# Mutational analysis of a helical minibinder against a MoaD/ThiS family protein

The target is a bacterial MoaD/ThiS family protein.

Target sequence: MPVTIEIPTAFRRFTDGAPRVDCTASTVAEALDTLTKRFPGLSRHVRDDSGQIRQFLNIYLNEEDIRFLGGESCALREGDRVLLVPSIAGGSGGC

Starting binder sequence: SKEEAKEFKKLVKEFKSLVKEEKKLAKKLGEEYSEFIQYQEETLAEFEKEAASPLSMKRVRIYIKEAKKNVKVLEKEVKELESQ

In silico complex, binder last:
Amino acid sequence: MPVTIEIPTAFRRFTDGAPRVDCTASTVAEALDTLTKRFPGLSRHVRDDSGQIRQFLNIYLNEEDIRFLGGESCALREGDRVLLVPSIAGGSGGC
Amino acid sequence: SKEEAKEFKKLVKEFKSLVKEEKKLAKKLGEEYSEFIQYQEETLAEFEKEAASPLSMKRVRIYIKEAKKNVKVLEKEVKELESQ
């Protein structure tokens, strides 16, 4: 599904200044993996060594915190917006 | 529109106030949250330059929502530290 990932200001140095990245993915997890594969400098800023979302980062899908949508496994639809948001309460979000 | 610009400035001011509170509380906890505070300050600086639009309004509202949660977490940690 074609979706848009909105890049936090602090990470835009890794996307050549792009505030948004379009990608094709079926889940939030696929969107993040596609993003970091395309922009390798983001890899360690999005996921930790264990593969979990880094501390100080949370994910919103269409204005909803994905922790209330089933976490990274939640399905994407065409035109969905995935926001990477700085957060203390984020990191490894539970389902 | 003029109404969108006024509302956006109000929202950015609210976010600025929350970032100040996050920073104040984080300083009491040492260096643990310095990276997070840097992210918040960079984000605020960008919002202060940004033109009002439907997208920027939605984005700043999400950041405010998350910042309120962050303040509550920081307050709890400071309270626990001060009770030692």

All structures and outcomes below are predictions from a structural model, plausible but not verified by experiment.

## 1. E66A + V73A

E66A + V73A scores below the starting design, which remains the baseline. On binder helix 3, E66 hydrogen-bonds to target Y60 and S87 and rests against target V85, while V73 contacts target I88. The alanines hardly reach this surface. Removing contacts without replacing them probably explains the loss, though the two mutations cannot be separated.

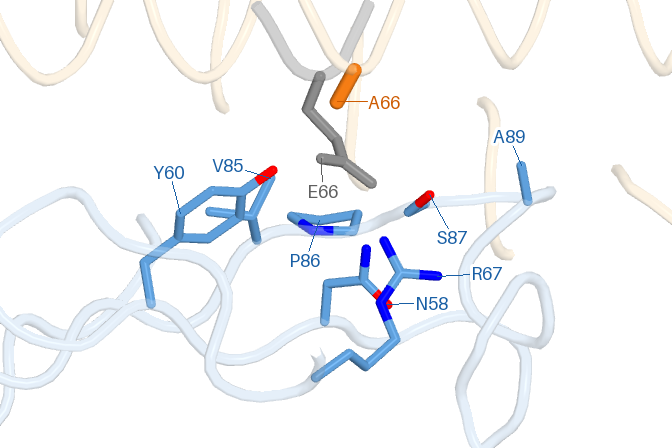
E66A near target Y60, V85 and S87, with the old side chain in gray, the new one in orange and target residues in blue. Dashes in these pictures mark polar contacts in a single prediction; the text goes by what most predictions agree on, which may be fewer bonds.

## 2. Q40W + N70V

Q40W + N70V is predicted to be damaging. Binder N70 hydrogen-bonds to the backbone of target I88; valine stays against that residue but has no polar group to make the bond. The bulky W40 only grazes the target, and binder Y33 and E35 lose contact with target F56, with E35 also losing its salt bridge to target R54.

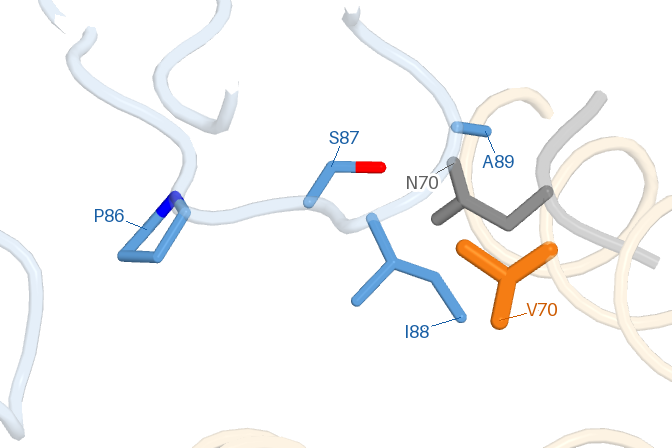
N70V beside target P86, S87, I88 and A89.

## 3. E32K + K58R

E32K + K58R gives a better predicted binder and becomes the baseline. Binder R58 keeps the lysine's contact with target E63 and adds a salt bridge to target E6, despite the nearby positive charge of target R81. K32 has no stable partner, and helix 2 loses contacts with target R54 and F56, while binder N70 gains a hydrogen bond to target S87. The arginine is the likelier contributor, but it is not tested alone.

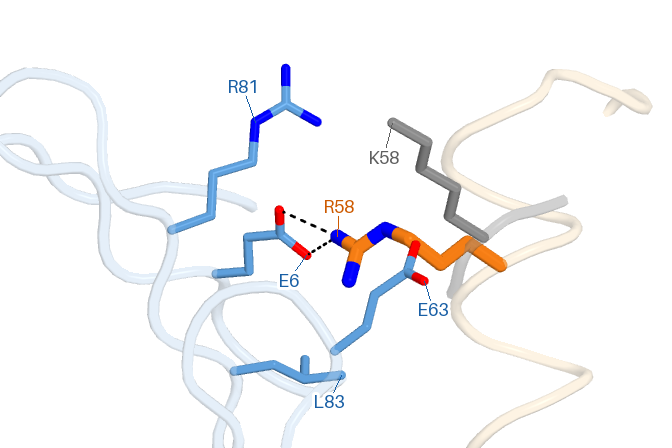
K58R among target E6, E63, R81 and L83.

## 4. E35D + Y39F + E46N + E66V

E35D + Y39F + E46N + E66V scores far below the baseline. Binder V66 still contacts target Y60 and V85 but cannot make the glutamate's hydrogen bonds to target N58, Y60 and S87. F39 loses the tyrosine's hydrogen bond to target H45 and retains only target A10. N46 hardly reaches target T9, and D35 has no steady partner. The combined loss of polar contacts may be responsible.

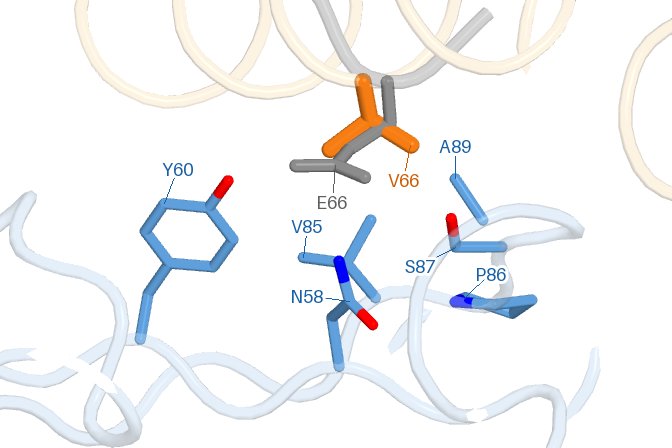
E66V facing target N58, Y60, V85 and S87.

## 5. L55N + E66V

The L55N + E66V variant is predicted to bind much more weakly. Valine again removes the hydrogen bonds of binder E66, while N55 only brushes target R81. The salt bridge to target E6 also passes from binder R58 to R59. Several contacts along helix 3 thus change together, and neither mutation can be blamed alone.

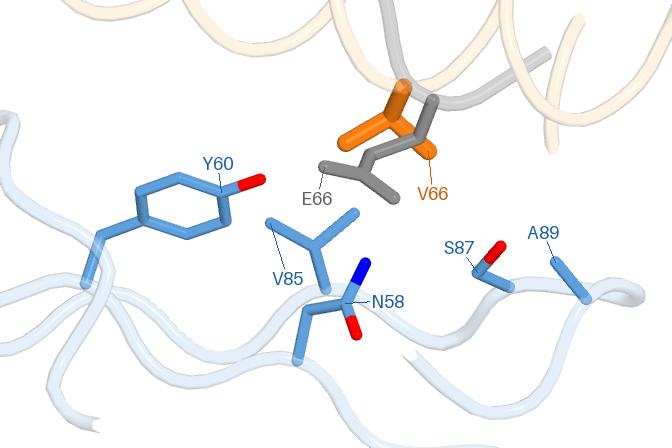
E66V with target N58, Y60, V85 and S87.

## 6. M57I + Y63W

M57I + Y63W is predicted to be severely damaging. In the baseline, binder M57 makes no steady target contact and Y63 lies against target V85. The variant cannot be placed reliably on the target, so there are no new contacts from which to explain the result.

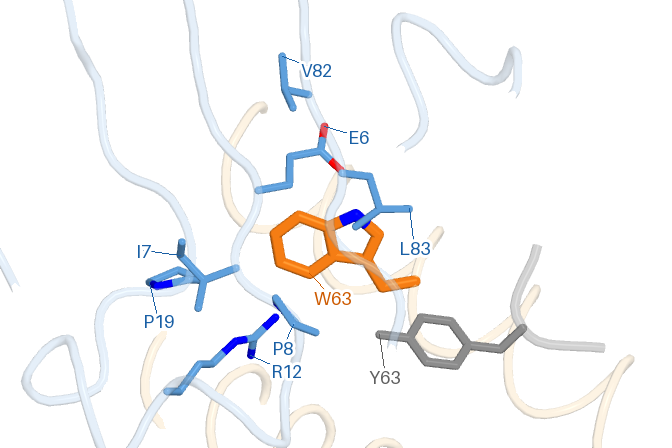
Y63W overlaid on the baseline pose, near target E6, P8, R12 and L83.

## 7. Y63W + V71I

Y63W + V71I yields a poorer predicted binder. The larger ring of binder W63 keeps target V85 and extends to target P8 and P86, while position 71 stays out of contact. Binder R59 also gains a salt bridge to target E6. These added contacts do not account for the decline.

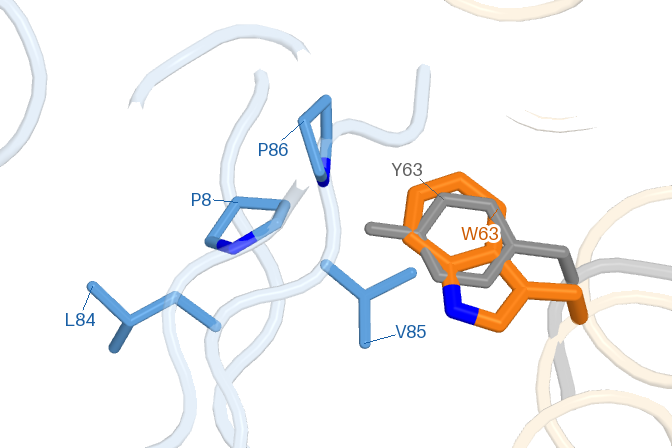
Y63W beside target P8, V85 and P86.

## 8. R58N + R59L + I62M + E66L

R58N + R59L + I62M + E66L scores below the baseline. Binder N58 gives up the salt bridge to target E6, and L66 loses the glutamate's hydrogen bonds, touching only target V85. M62 exchanges target Y60 for V85, and the binder shifts position. L59 removes a positive charge near target R12, but any relief appears too small to offset the other changes.

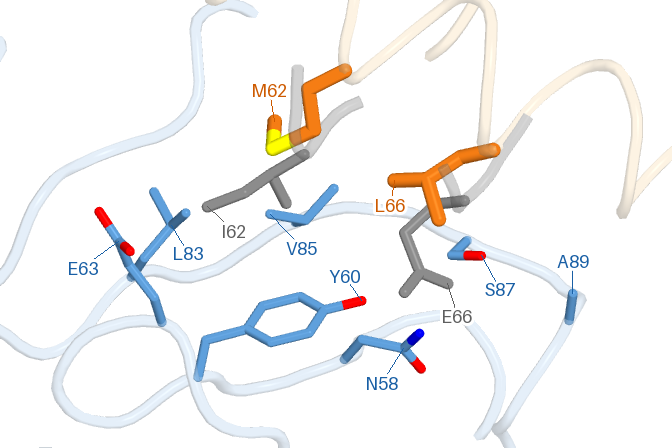
E66L and I62M against target Y60, L83, V85 and S87.

## 9. E46L + F47H + L55D + R58V

Weaker binding is predicted for E46L + F47H + L55D + R58V. Binder D55 forms salt bridges with target R20 and R81, a natural pairing for an acid. However, V58 cannot bridge to target E6, which pairs with binder R59 instead, and hydrogen bonds from binder E66 to target N58 and from binder N70 to target S87 disappear. L46 keeps contact with target T9, and H47 stays off the interface.

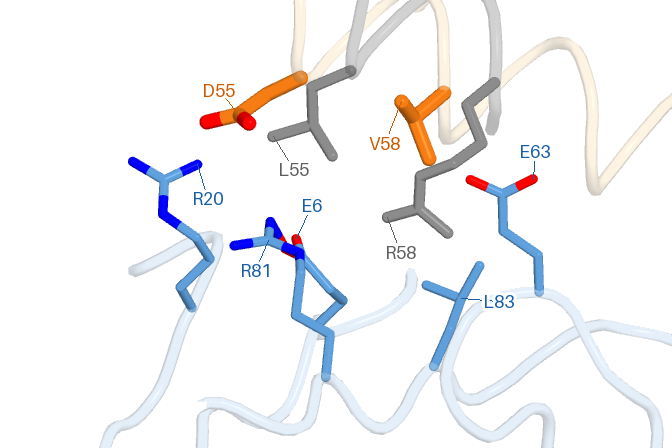
R58V and L55D near target E6, R20, E63 and R81.

## 10. Y33V + Y63F + V73L + L74F

Y33V + Y63F + V73L + L74F is a much poorer predicted binder. Binder F63 adds target P86, L73 contacts target I88 and A89, and F74 stays on target I88. Against this, the small V33 loses most of the tyrosine's contact with target F56 and I88, and binder R58 loses its salt bridge. The extra nonpolar contact apparently does not compensate.

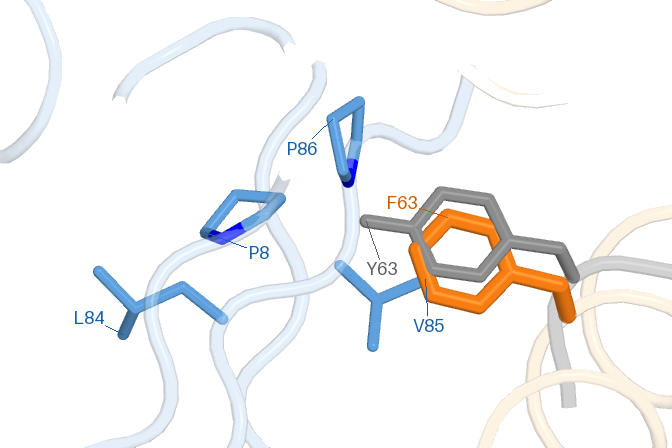
Y63F next to target P8, V85 and P86.

## 11. L55E + R58K

L55E + R58K falls far below the baseline. The mutations replace the binder arginine that pairs with target E6 and put an acid at a position near target E6, R20 and R81. No reliable binding arrangement is found, so the structural cause remains uncertain.

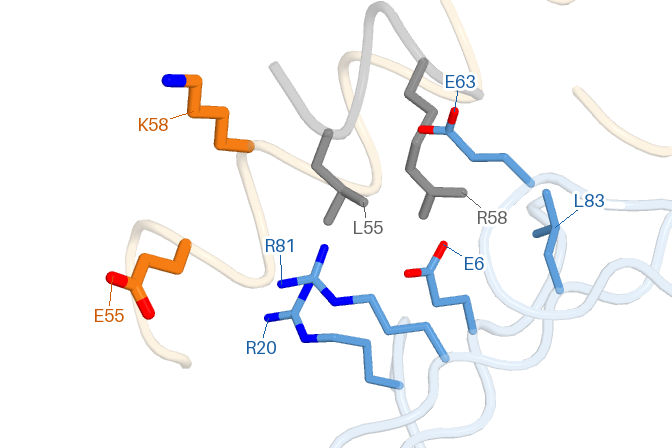
R58K and L55E overlaid on the baseline pose, with target E6, R20, E63 and R81.

## 12. E21K + Y39N + L55N + Y63W

E21K + Y39N + L55N + Y63W is predicted to be strongly advantageous, and all four mutations enter the baseline. Where leucine made only glancing contact, binder N55 hydrogen-bonds to target E6 and R81; its amide can both donate and accept, which suits this mixed-charge patch. W63 spans target P8 and V85, and binder R58 settles against target N62 and R81. N39 keeps only target A10, and K21 is off the interface.

L55N and Y63W both appear in earlier, poorer variants, and N55 forms neither hydrogen bond in step 5. The gain therefore seems to depend on the combination.

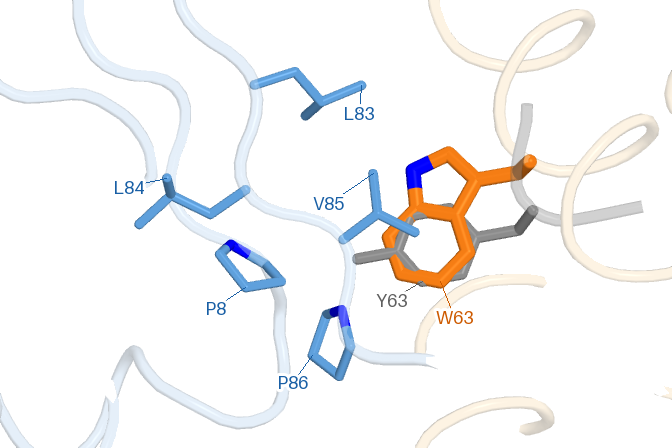
Y63W among target P8, L83, V85 and P86.

## 13. E42V + E46K

E42V + E46K is predicted to weaken binding greatly. In the new baseline, binder E46 hydrogen-bonds to target T9 and forms a salt bridge with target R12. Lysine loses both and brings a positive charge close to that arginine. Because V42 preserves contact with target T9, the charge reversal is the more probable cause.

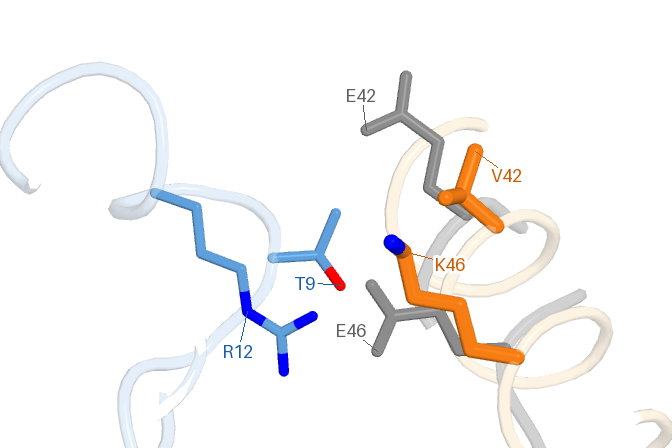
E46K and E42V opposite target T9 and R12.

## 14. R58W + K76E

R58W + K76E is predicted to be tolerated, scoring about level with the baseline, and is not carried forward. Binder W58 loses the salt bridge to target E6 but keeps the hydrogen bond to the backbone of target N62 and lies against target E6, R81 and L83. E76 loses the lysine's contact with target C95. Broad contact from the ring may substitute for the charge pair.

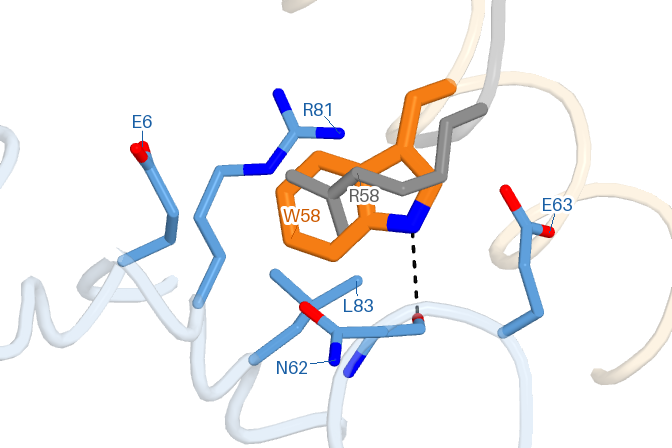
R58W among target E6, N62, R81 and L83.

## 15. K10R + E66V

K10R + E66V is predicted to bind more tightly and becomes the baseline. Binder V66 rests on target V85 and S87, giving up the glutamate's hydrogen bonds but removing a negative charge near target D65. R10 has no steady target contact, though an indirect effect is possible.

E66V is also part of the much poorer variants in steps 4 and 5. One interpretation is that the contacts gained in step 12 make the hydrogen bonds dispensable, so a compact nonpolar residue now suffices.

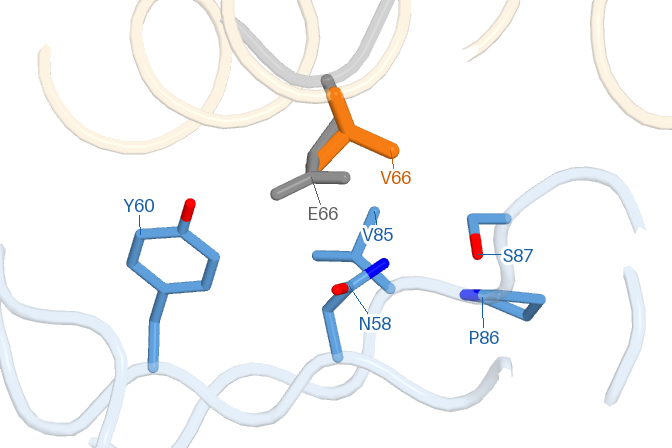
E66V beside target Y60, V85, P86 and S87.

## 16. K32G + R58K

K32G + R58K scores far below the baseline. Binder K58 forms a salt bridge with target E63 but loses the arginine's interactions with target E6, N62 and R81, and binder R59 also loses its bridge to target E6. Positive charge alone thus seems insufficient at position 58. G32 makes no steady contact, but glycine may contribute by destabilizing helix 2.

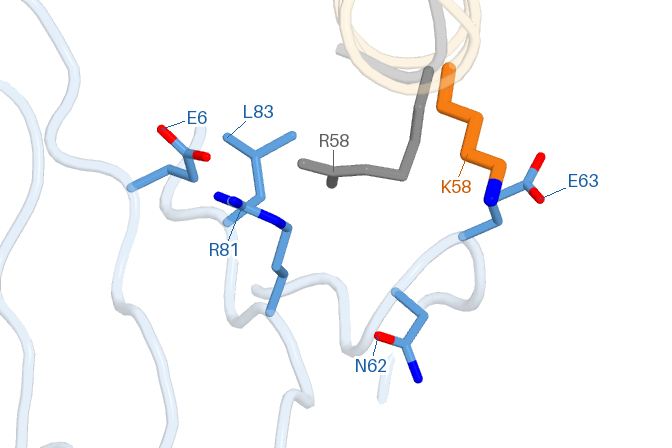
R58K with target E6, N62, E63 and R81.

## 17. K32A + Y33F + F36L + R59K

A much poorer predicted binder results from K32A + Y33F + F36L + R59K. Binder F33 and L36 retain their partners in the target's S87–I88 loop, and A32 remains out of contact. K59 keeps the salt bridge to target E6 but no longer touches target L83. These modest differences do not readily explain so large a loss.

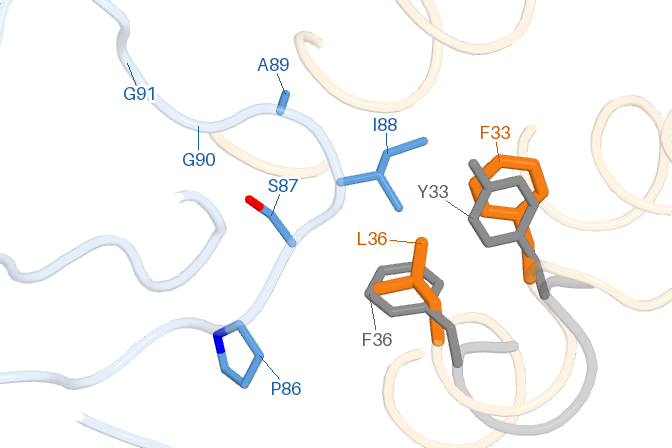
F36L and Y33F along target P86, S87, I88 and A89.

## 18. Y33L + F36W + I62L + N70E

Y33L + F36W + I62L + N70E is predicted to be highly damaging. In the baseline, binder Y33, F36 and N70 all contact target I88, and I62 lies on target Y60 and L83. Altering both patches at once may disrupt the fit, but the modelled complex is too uncertain to show how.

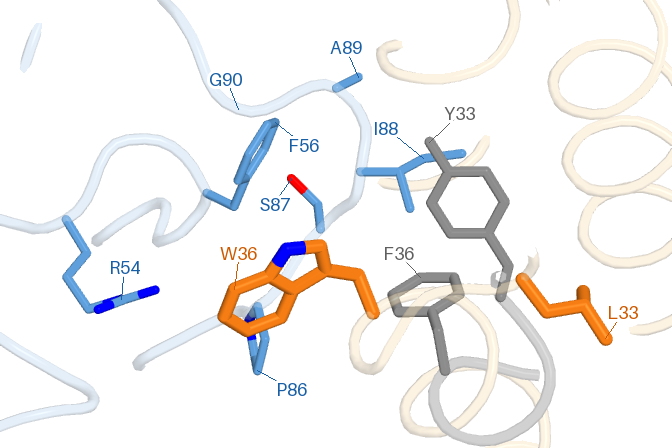
F36W and Y33L overlaid on the baseline pose, near target F56, S87 and I88.

## 19. R58Y + W63Y + V73A + E77L

Much weaker binding is predicted for R58Y + W63Y + V73A + E77L. Binder Y58 keeps the hydrogen bond to the backbone of target N62 but loses target E6. Y63 trades target P8 for L83, A73 scarcely reaches target I88, and L77 has no stable partner. Binder N55 also moves its hydrogen bond from target R81 to R20. The cost may be spread over several sites.

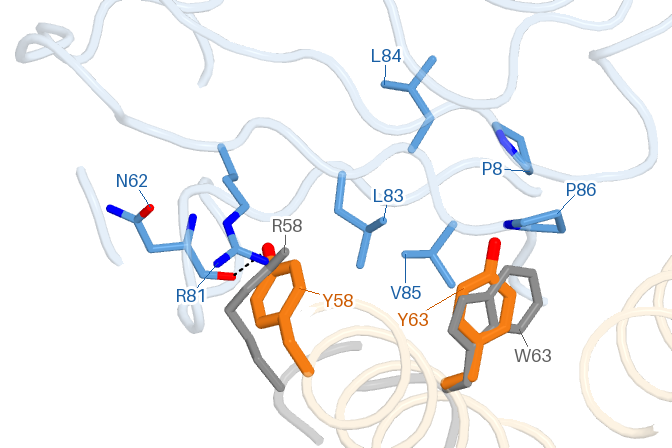
R58Y and W63Y with target P8, N62, R81 and V85.

## The best design and what the predictions favor

The best design is that of step 15, carrying K10R + E21K + E32K + Y39N + L55N + K58R + Y63W + E66V. It scores far above the starting design, and its interface is predicted with confidence.

Final binder sequence: SKEEAKEFKRLVKEFKSLVKKEKKLAKKLGEKYSEFIQNQEETLAEFEKEAASPNSMRRVRIWIKVAKKNVKVLEKEVKELESQ

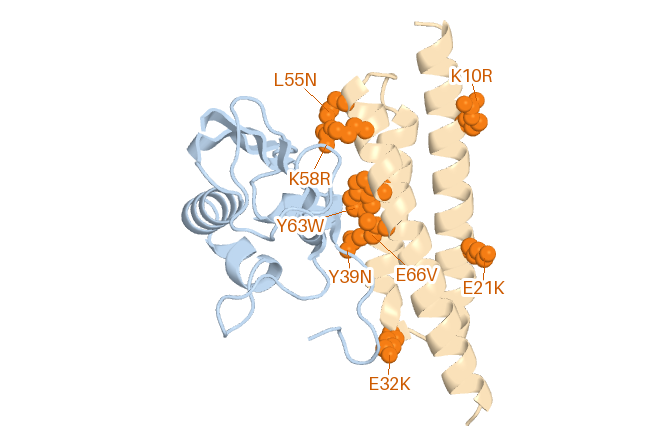
The final complex, with the target in pale blue, the binder in pale orange and side chains that differ from the start as orange spheres.

The predictions favor an interface carried mainly by binder helix 3. Facing target E6, N62 and R81, they favor an amide at binder position 55 and arginines at 58 and 59. Position 58 appears to need a broad side chain that both hydrogen-bonds to the target backbone and reaches target E6: tryptophan is tolerated, whereas variants with lysine, tyrosine or small residues score lower. The target surface formed by P8, Y60, L83 and V85 is covered by nonpolar binder residues I62, W63 and V66. The last two depend on context, with valine favored over hydrogen-bonding glutamate only in a design that already has the step 12 mutations.

Around target I88, the favored binder keeps aromatic Y33 and F36, aliphatic V73 and L74, and N70 for its hydrogen bond to the target backbone. Opposite target R12, it keeps acidic E46. The predictions argue against a positive charge at binder position 46, against shrinking the side chains around target I88, and against assuming that more nonpolar contact will by itself improve a design.